User: The target is a predicted nucleic acid-binding protein with a PIN domain, from Prevotellaceae.

Target sequence: MKRVFLDTNILVDYVLGREHGDDAEQLLQHGKNGTVSLSASYLTFANMAYILKGKTDVYGLFHNLHEYIAVLPTDDAQLVAAMGQRVRDFEDMLQYQCAKAAGCDVIVTNNGRDFAEFCNLPLLTAAEFLTELSGK

Starting binder: QEEEEEEEELRERAGRRLRALLREIAEELGVPVSDVYMPFMRRFREALRAARAARGDDDEDDSESEYRVYLSFAASVLNNPGAFLALVKRELAQ

A model of the two together, with the target as the first chain:
Amino acid sequence: MKRVFLDTNILVDYVLGREHGDDAEQLLQHGKNGTVSLSASYLTFANMAYILKGKTDVYGLFHNLHEYIAVLPTDDAQLVAAMGQRVRDFEDMLQYQCAKAAGCDVIVTNNGRDFAEFCNLPLLTAAEFLTELSGK
Amino acid sequence: QEEEEEEEELRERAGRRLRALLREIAEELGVPVSDVYMPFMRRFREALRAARAARGDDDEDDSESEYRVYLSFAASVLNNPGAFLALVKRELAQ
Repeated sequence: MKRVFLDTNILVDYVLGREHGDDAEQLLQHGKNGTVSLSASYLTFANMAYILKGKTDVYGLFHNLHEYIAVLPTDDAQLVAAMGQRVRDFEDMLQYQCAKAAGCDVIVTNNGRDFAEFCNLPLLTAAEFLTELSGK
Repeated sequence: QEEEEEEEELRERAGRRLRALLREIAEELGVPVSDVYMPFMRRFREALRAARAARGDDDEDDSESEYRVYLSFAASVLNNPGAFLALVKRELAQ
């Protein structure tokens, strides 16, 4: 089973119905059905609460997502590792360190360019991941 | 500021009522809450996209507009839960 780490923007774009939101829904269905293992950092939920404040019922959203998205811990070692390299997007570096520490197989993101500077895991959009999943 | 706090309390109360309804529907249908919540989110996203289309081609975030869409949509579900239950049943039958 593929262990998929979800970038925060996948979930935000899903909730707000942005361009890639329908692909994100299909990916979430695979997680709900047990076809893939979905995960996100604890930090993702803090960011979503801030971004989505006043736009939707965050508590209802989080209760639902938590049924099929594993929330991965963050710790001091991840922060120390992240601080060891100057990067353009420190938040994405923290997500990467979280995904790496948990042994995720792939990061799914709408902004792979933001991770490309430092990430040694495969970077796919939801659409690209779904295409690979169906071809296997 | 006091108006802003009152709106926040109303929003939170509506959110609690909505979550309770969705759990009740899931219990009635014998399915996980996520099977009820996904159709709810799909309809909410459709409402957001419709609202954006009505405003024109504006790529800027408009938190107040999205807030109003959420409140209107949540109220519509709370005011006619039977229609939403029927929607969920149709989605699950697929």

Model: All structures and binding effects described here are computer predictions, not laboratory measurements.

User: What does R19Q do in the binder's first helix?

Model: Computed binding is about unchanged. Arg19 forms a salt bridge with the target's Asp57 and lies against its Tyr59 and Gly60. Neutral glutamine keeps only the Gly60 contact, so the bridge seems dispensable in this setting. The starting design remains the template, the best so far.

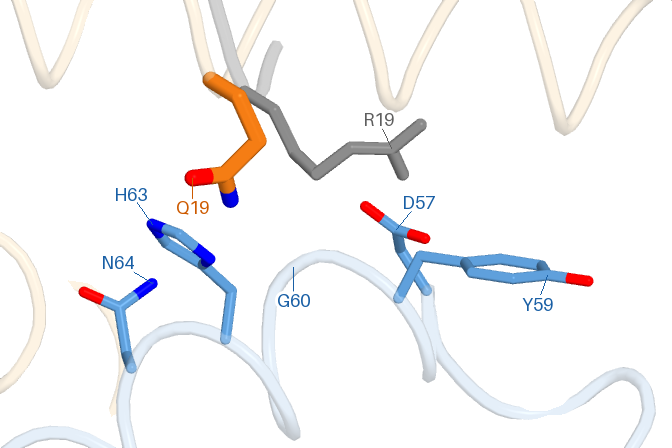
R19Q near the target's Asp57, Tyr59 and Gly60, with the old side chain gray, the new one orange and target residues blue. Here and below, any dashes link polar atoms that lie close in one sampled model; the text follows the consensus of the predictions, so the two can differ.

User: What about R11K/D35S?

Model: The predicted effect is neutral, and neither is kept. Lys11 loses arginine's contact with the target's Gly54. In the second helix, Ser35 replaces a salt bridge to the target's Lys32 with a hydrogen bond, which may preserve enough of that interaction.

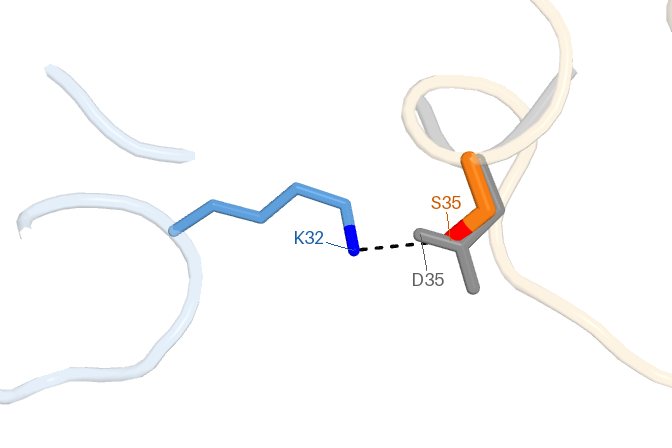
D35S beside the target's Lys32.

User: And R45M, in the second helix?

Model: It is expected to reduce affinity sharply. Arg45 bridges to the target's Asp22 and Glu25, hydrogen bonds to its Tyr14 backbone and touches Tyr14, Val15 and Gly17. Methionine is long but cannot supply those polar interactions, which probably explains why no reliable complex emerges. Arg45 stays.

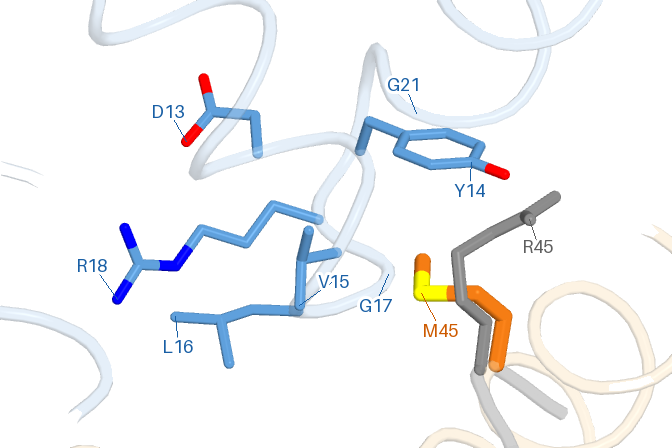
R45M overlaid on the template's pose, near target residues Asp13 through Arg18 and Gly21.

User: How does L48M/E66N fare?

Model: Computed binding holds steady, so the template stands. Met48 covers the target's Leu16 as leucine does, a like-for-like hydrophobic exchange. In the third helix, Asn66 still touches the target's Lys55 but gives up glutamate's salt bridge to it.

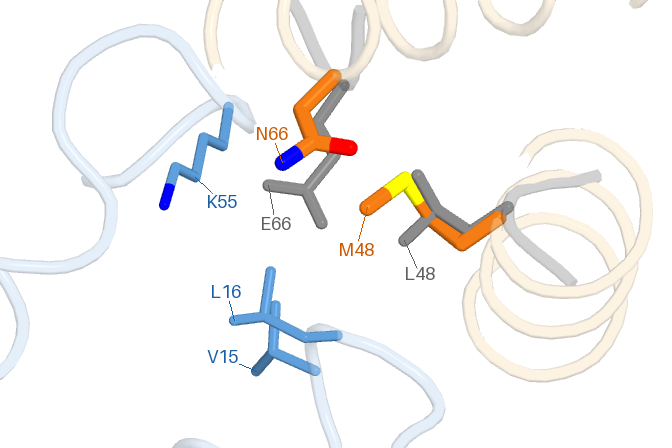
L48M/E66N with the target's Val15, Leu16 and Lys55.

User: What happens with D35W/R42H?

Model: The pair is expected to hurt and is dropped. Trp35 merely rests against the target's Lys32, and His42 makes a hydrogen bond to the target's Glu25, where the template has a salt bridge in each case. Losing both charge pairs is a plausible cause, but neither substitution can be blamed alone.

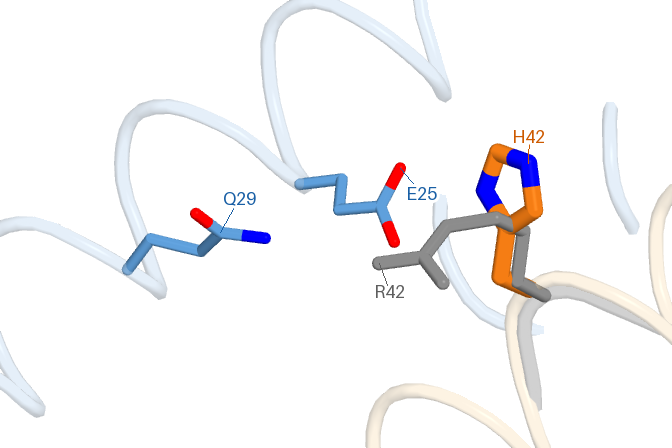
R42H near the target's Glu25 and Gln29.

User: What about P32Y, in the loop before the second helix?

Model: The predicted effect is strongly negative, with no dependable binding position found. Pro32 only grazes the target's Glu67, so lost contacts explain little. Its rigid ring may shape the loop, or tyrosine may be too bulky there. Proline stays.

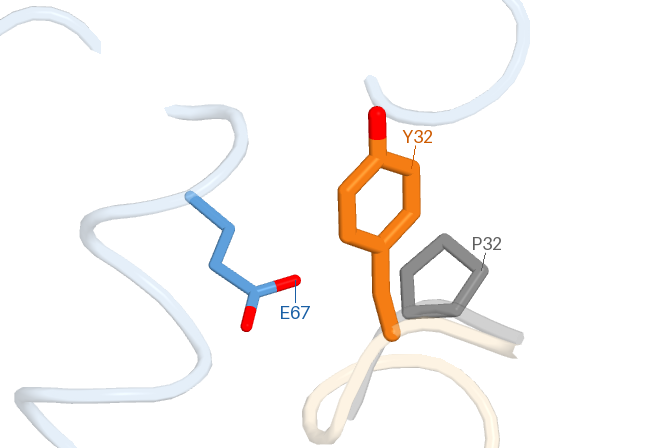
P32Y overlaid on the template's pose, beside the target's Glu67.

User: What does R11S do?

Model: It is expected to enhance affinity. Arg11 simply leans on the target's Gly54, while serine keeps that contact and hydrogen bonds to the glycine's backbone. The binder's Glu8 also gains a salt bridge with the target's Lys53. A short polar side chain may suit this loop better than a long positive one. This design becomes the template.

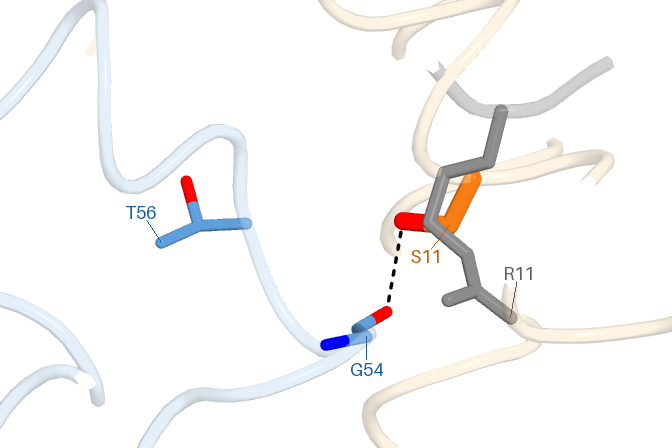
R11S next to the target's Gly54 and Thr56.

User: And R45M on this template?

Model: Computed binding falls steeply, again without a credible complex, and the substitution is discarded. Ser11 apparently cannot make up for losing arginine's bridges to the target's Asp22 and Glu25.

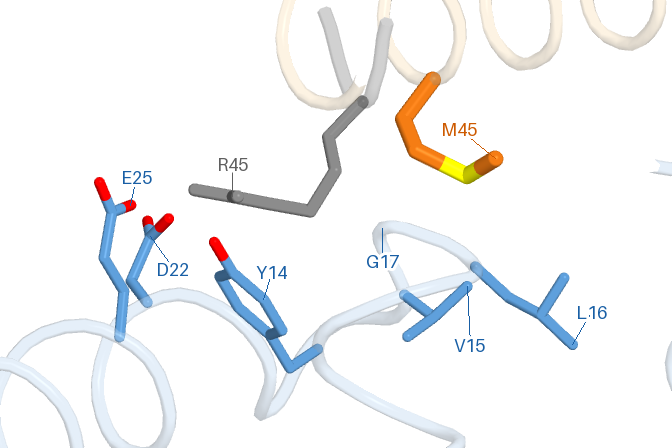
R45M among the target's Tyr14, Val15, Asp22 and Glu25.

User: How about G15R, in the first helix?

Model: It is expected to hurt, so glycine stays. Gly15 is only just in reach of the target's Asp57, and arginine makes fuller contact but no salt bridge. Meanwhile, the binder's Ser11 and Glu8 lose their links to the target's Gly54 and Lys53, suggesting that the added bulk shifts the helix.

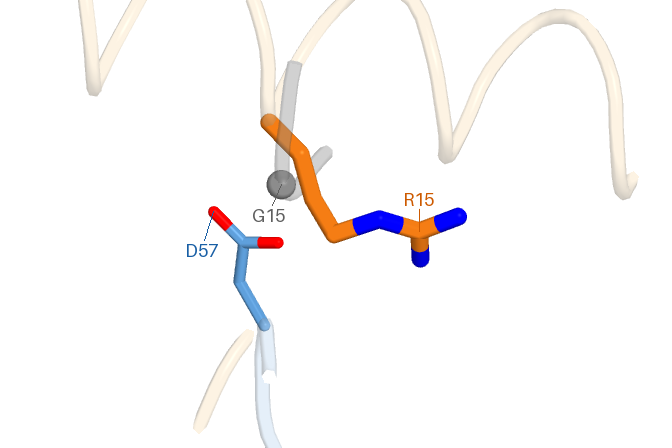
G15R beside the target's Asp57.

User: What comes of R19V?

Model: The predicted effect is negative, and the template is unchanged. Short, branched valine only brushes the target's Asp57 and Gly60, giving up arginine's salt bridge and Tyr59 contact. The binder's Glu8 and Ser11 also disengage. Since glutamine was tolerated earlier, the cause may be a looser fit of the helix more than lost charge.

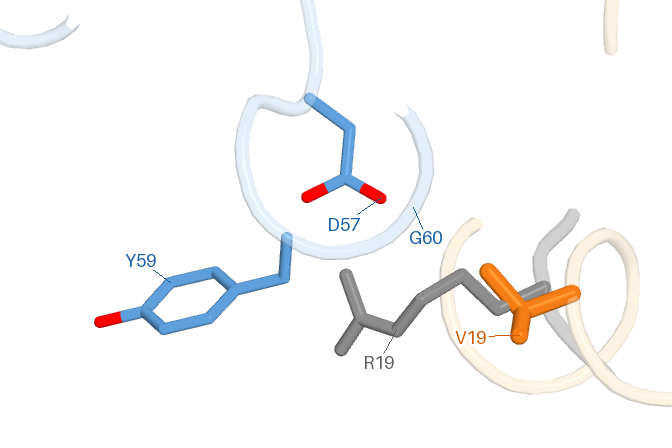
R19V facing the target's Asp57, Tyr59 and Gly60.

User: And S34P/R42G, both in the second helix?

Model: Computed binding drops drastically, leaving no convincing arrangement, so both are rejected. Ser34 hydrogen bonds to the target's Asn64 and Glu67, and Arg42 bridges to its Glu25. Proline has no hydroxyl or backbone NH to donate, while glycine removes the charge and can destabilize a helix. Either or both could be responsible.

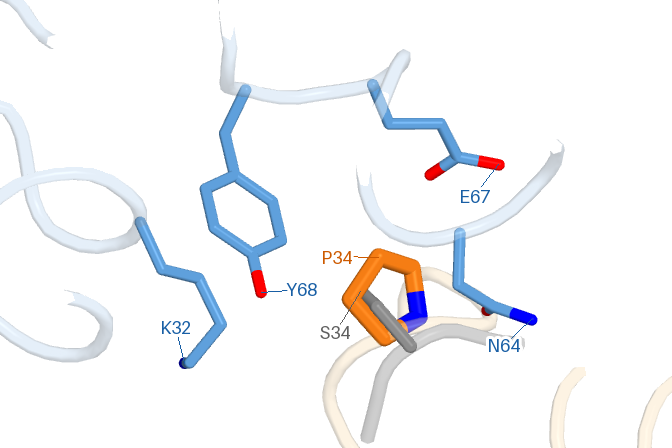
S34P near the target's Lys32, Asn64, Glu67 and Tyr68.

User: What does R45I do?

Model: It is expected to hurt badly, and no trustworthy complex results. Like methionine, isoleucine offers only a hydrophobic side chain to the target's Asp22, Glu25 and Tyr14 backbone, which seem to need arginine's charge and hydrogen bond donors. Arg45 is retained.

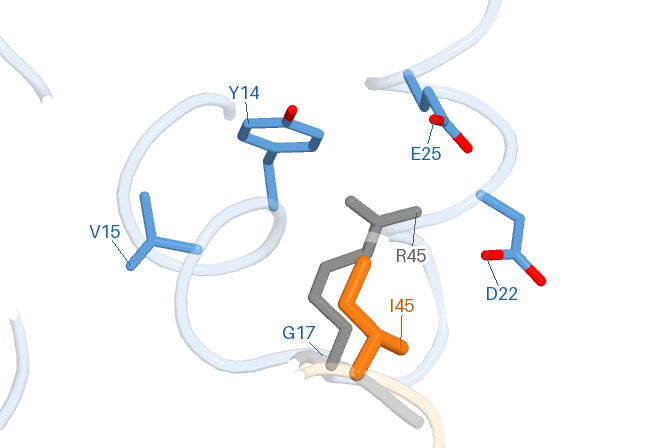
R45I overlaid on the template's pose, with the target's Tyr14, Asp22 and Glu25.

User: How does M38F fare, in the second helix?

Model: Computed binding goes up. Met38 sits against the target's Leu28, Gln29 and Lys32, and phenylalanine keeps all three while also reaching Glu25. Its broad ring probably covers the leucine and the neighboring side chains' carbon stems more fully. Phe38 joins Ser11 in the template.

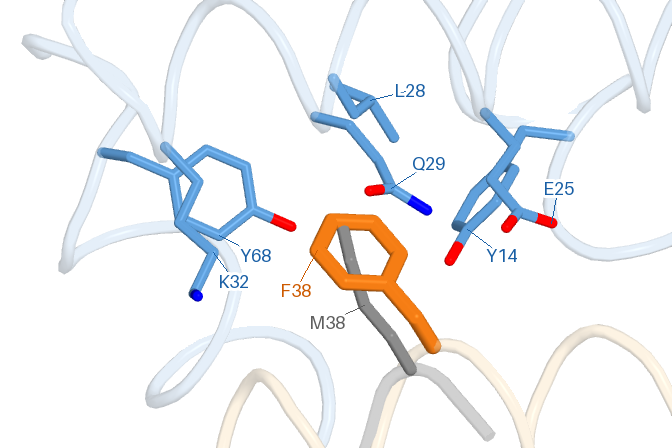
M38F among the target's Glu25, Leu28, Gln29 and Lys32.

User: What about R19K?

Model: It is expected to reduce affinity greatly, so arginine stays. Lysine keeps the charge but abandons the target's Asp57, Tyr59 and Gly60, and only skims its His63. The binder's Tyr70 also loses a hydrogen bond to the Asp57 backbone. Charge alone evidently does not secure this site, though the contacts do not fully explain why lysine costs so much when glutamine, on an earlier template, did not.

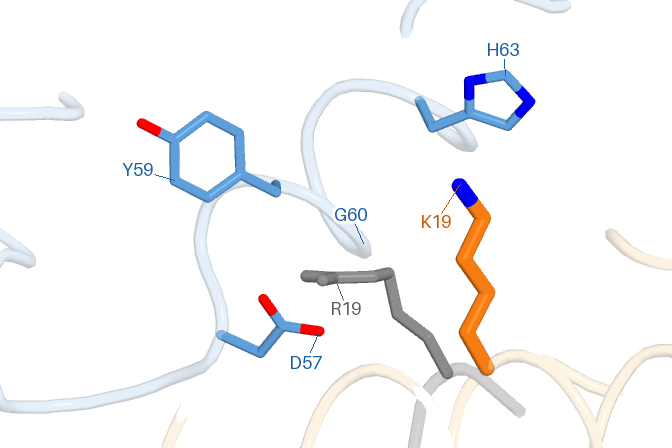
R19K with the target's Asp57, Tyr59, Gly60 and His63.

User: What is the effect of F44Y/Y67K?

Model: The predicted effect is positive. Phe44, in the second helix, has only faint contact with the target's Val15 and Lys55, whereas tyrosine, with its added hydroxyl, hydrogen bonds to the Lys55 backbone. In the third helix, Lys67 keeps tyrosine's contact with the target's Gly54 and adds Lys55. Both may improve the grip on this loop, but their shares cannot be separated. Both enter the template.

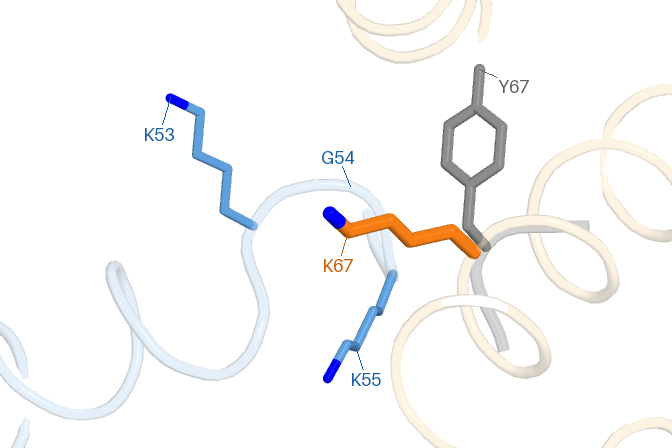
Y67K alongside the target's Lys53, Gly54 and Lys55.

User: And Y70F, in the third helix?

Model: Little change in affinity is expected, and the template keeps tyrosine. Phenylalanine loses the hydrogen bond to the target's Asp57 backbone but lies against its Lys55, Thr56 and Asp57. The ring therefore seems to matter more than the hydroxyl.

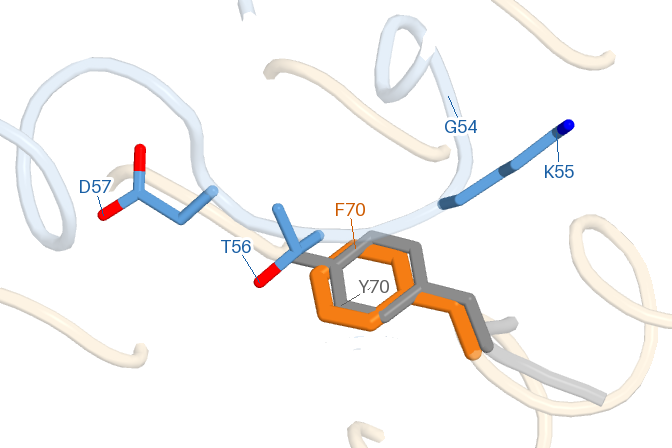
Y70F against target residues Gly54 through Asp57.

User: What does V33Y do, at the start of the second helix?

Model: Computed binding stays about level, so it is not adopted. Val33 has no consistent target contact, while tyrosine reaches the target's Gly60, His63 and Asn64. The contacts do not reveal why this extra coverage brings no gain.

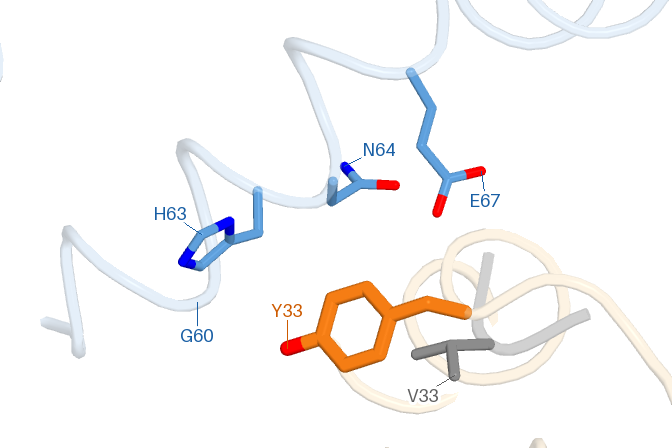
V33Y near the target's Gly60, His63, Asn64 and Glu67.

User: Which design is best overall, and what does this target want from a binder?

Model: The best carries R11S/M38F/F44Y/Y67K. It has a confidently modelled interface and is predicted to bind far better than the starting design.

Final binder: QEEEEEEEELSERAGRRLRALLREIAEELGVPVSDVYFPFMRRYREALRAARAARGDDDEDDSESEKRVYLSFAASVLNNPGAFLALVKRELAQ

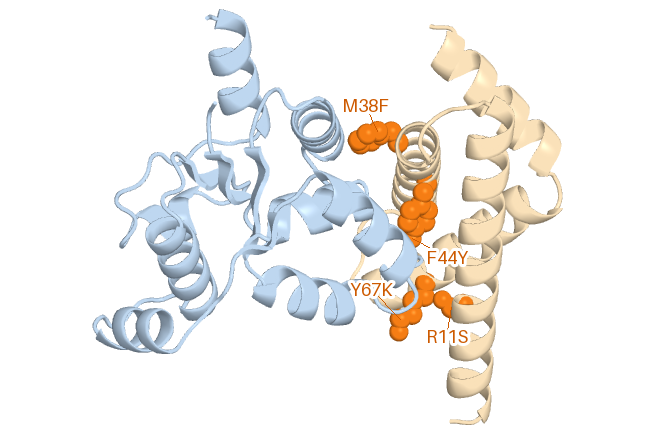
The final complex, with the target pale blue, the binder pale orange and side chains that differ from the start as orange spheres.

The predictions favor a second helix anchored by Arg45, paired with the target's Asp22 and Glu25. Around it, they favor an aromatic ring at binder position 38 over the target's Leu28, and tolerate leucine or methionine at 48 against its Leu16. The binder's Tyr37, Met41, Arg49 and Arg52 also contribute contacts, though none was varied.

Along the target's loop from Lys53 to Asp57, the favored binder has a small polar serine at 11, Tyr44 together with Lys67, and an aromatic ring at 70. Arginine is the safest choice at 19, where it bridges to the target's Asp57.

The predictions argue against hydrophobic replacements for the binder's Arg45, valine or lysine at 19, arginine in place of Gly15 and tyrosine in place of Pro32. They also disfavor removing the charges at 35 and 42 together, or combining proline at 34 with glycine at 42.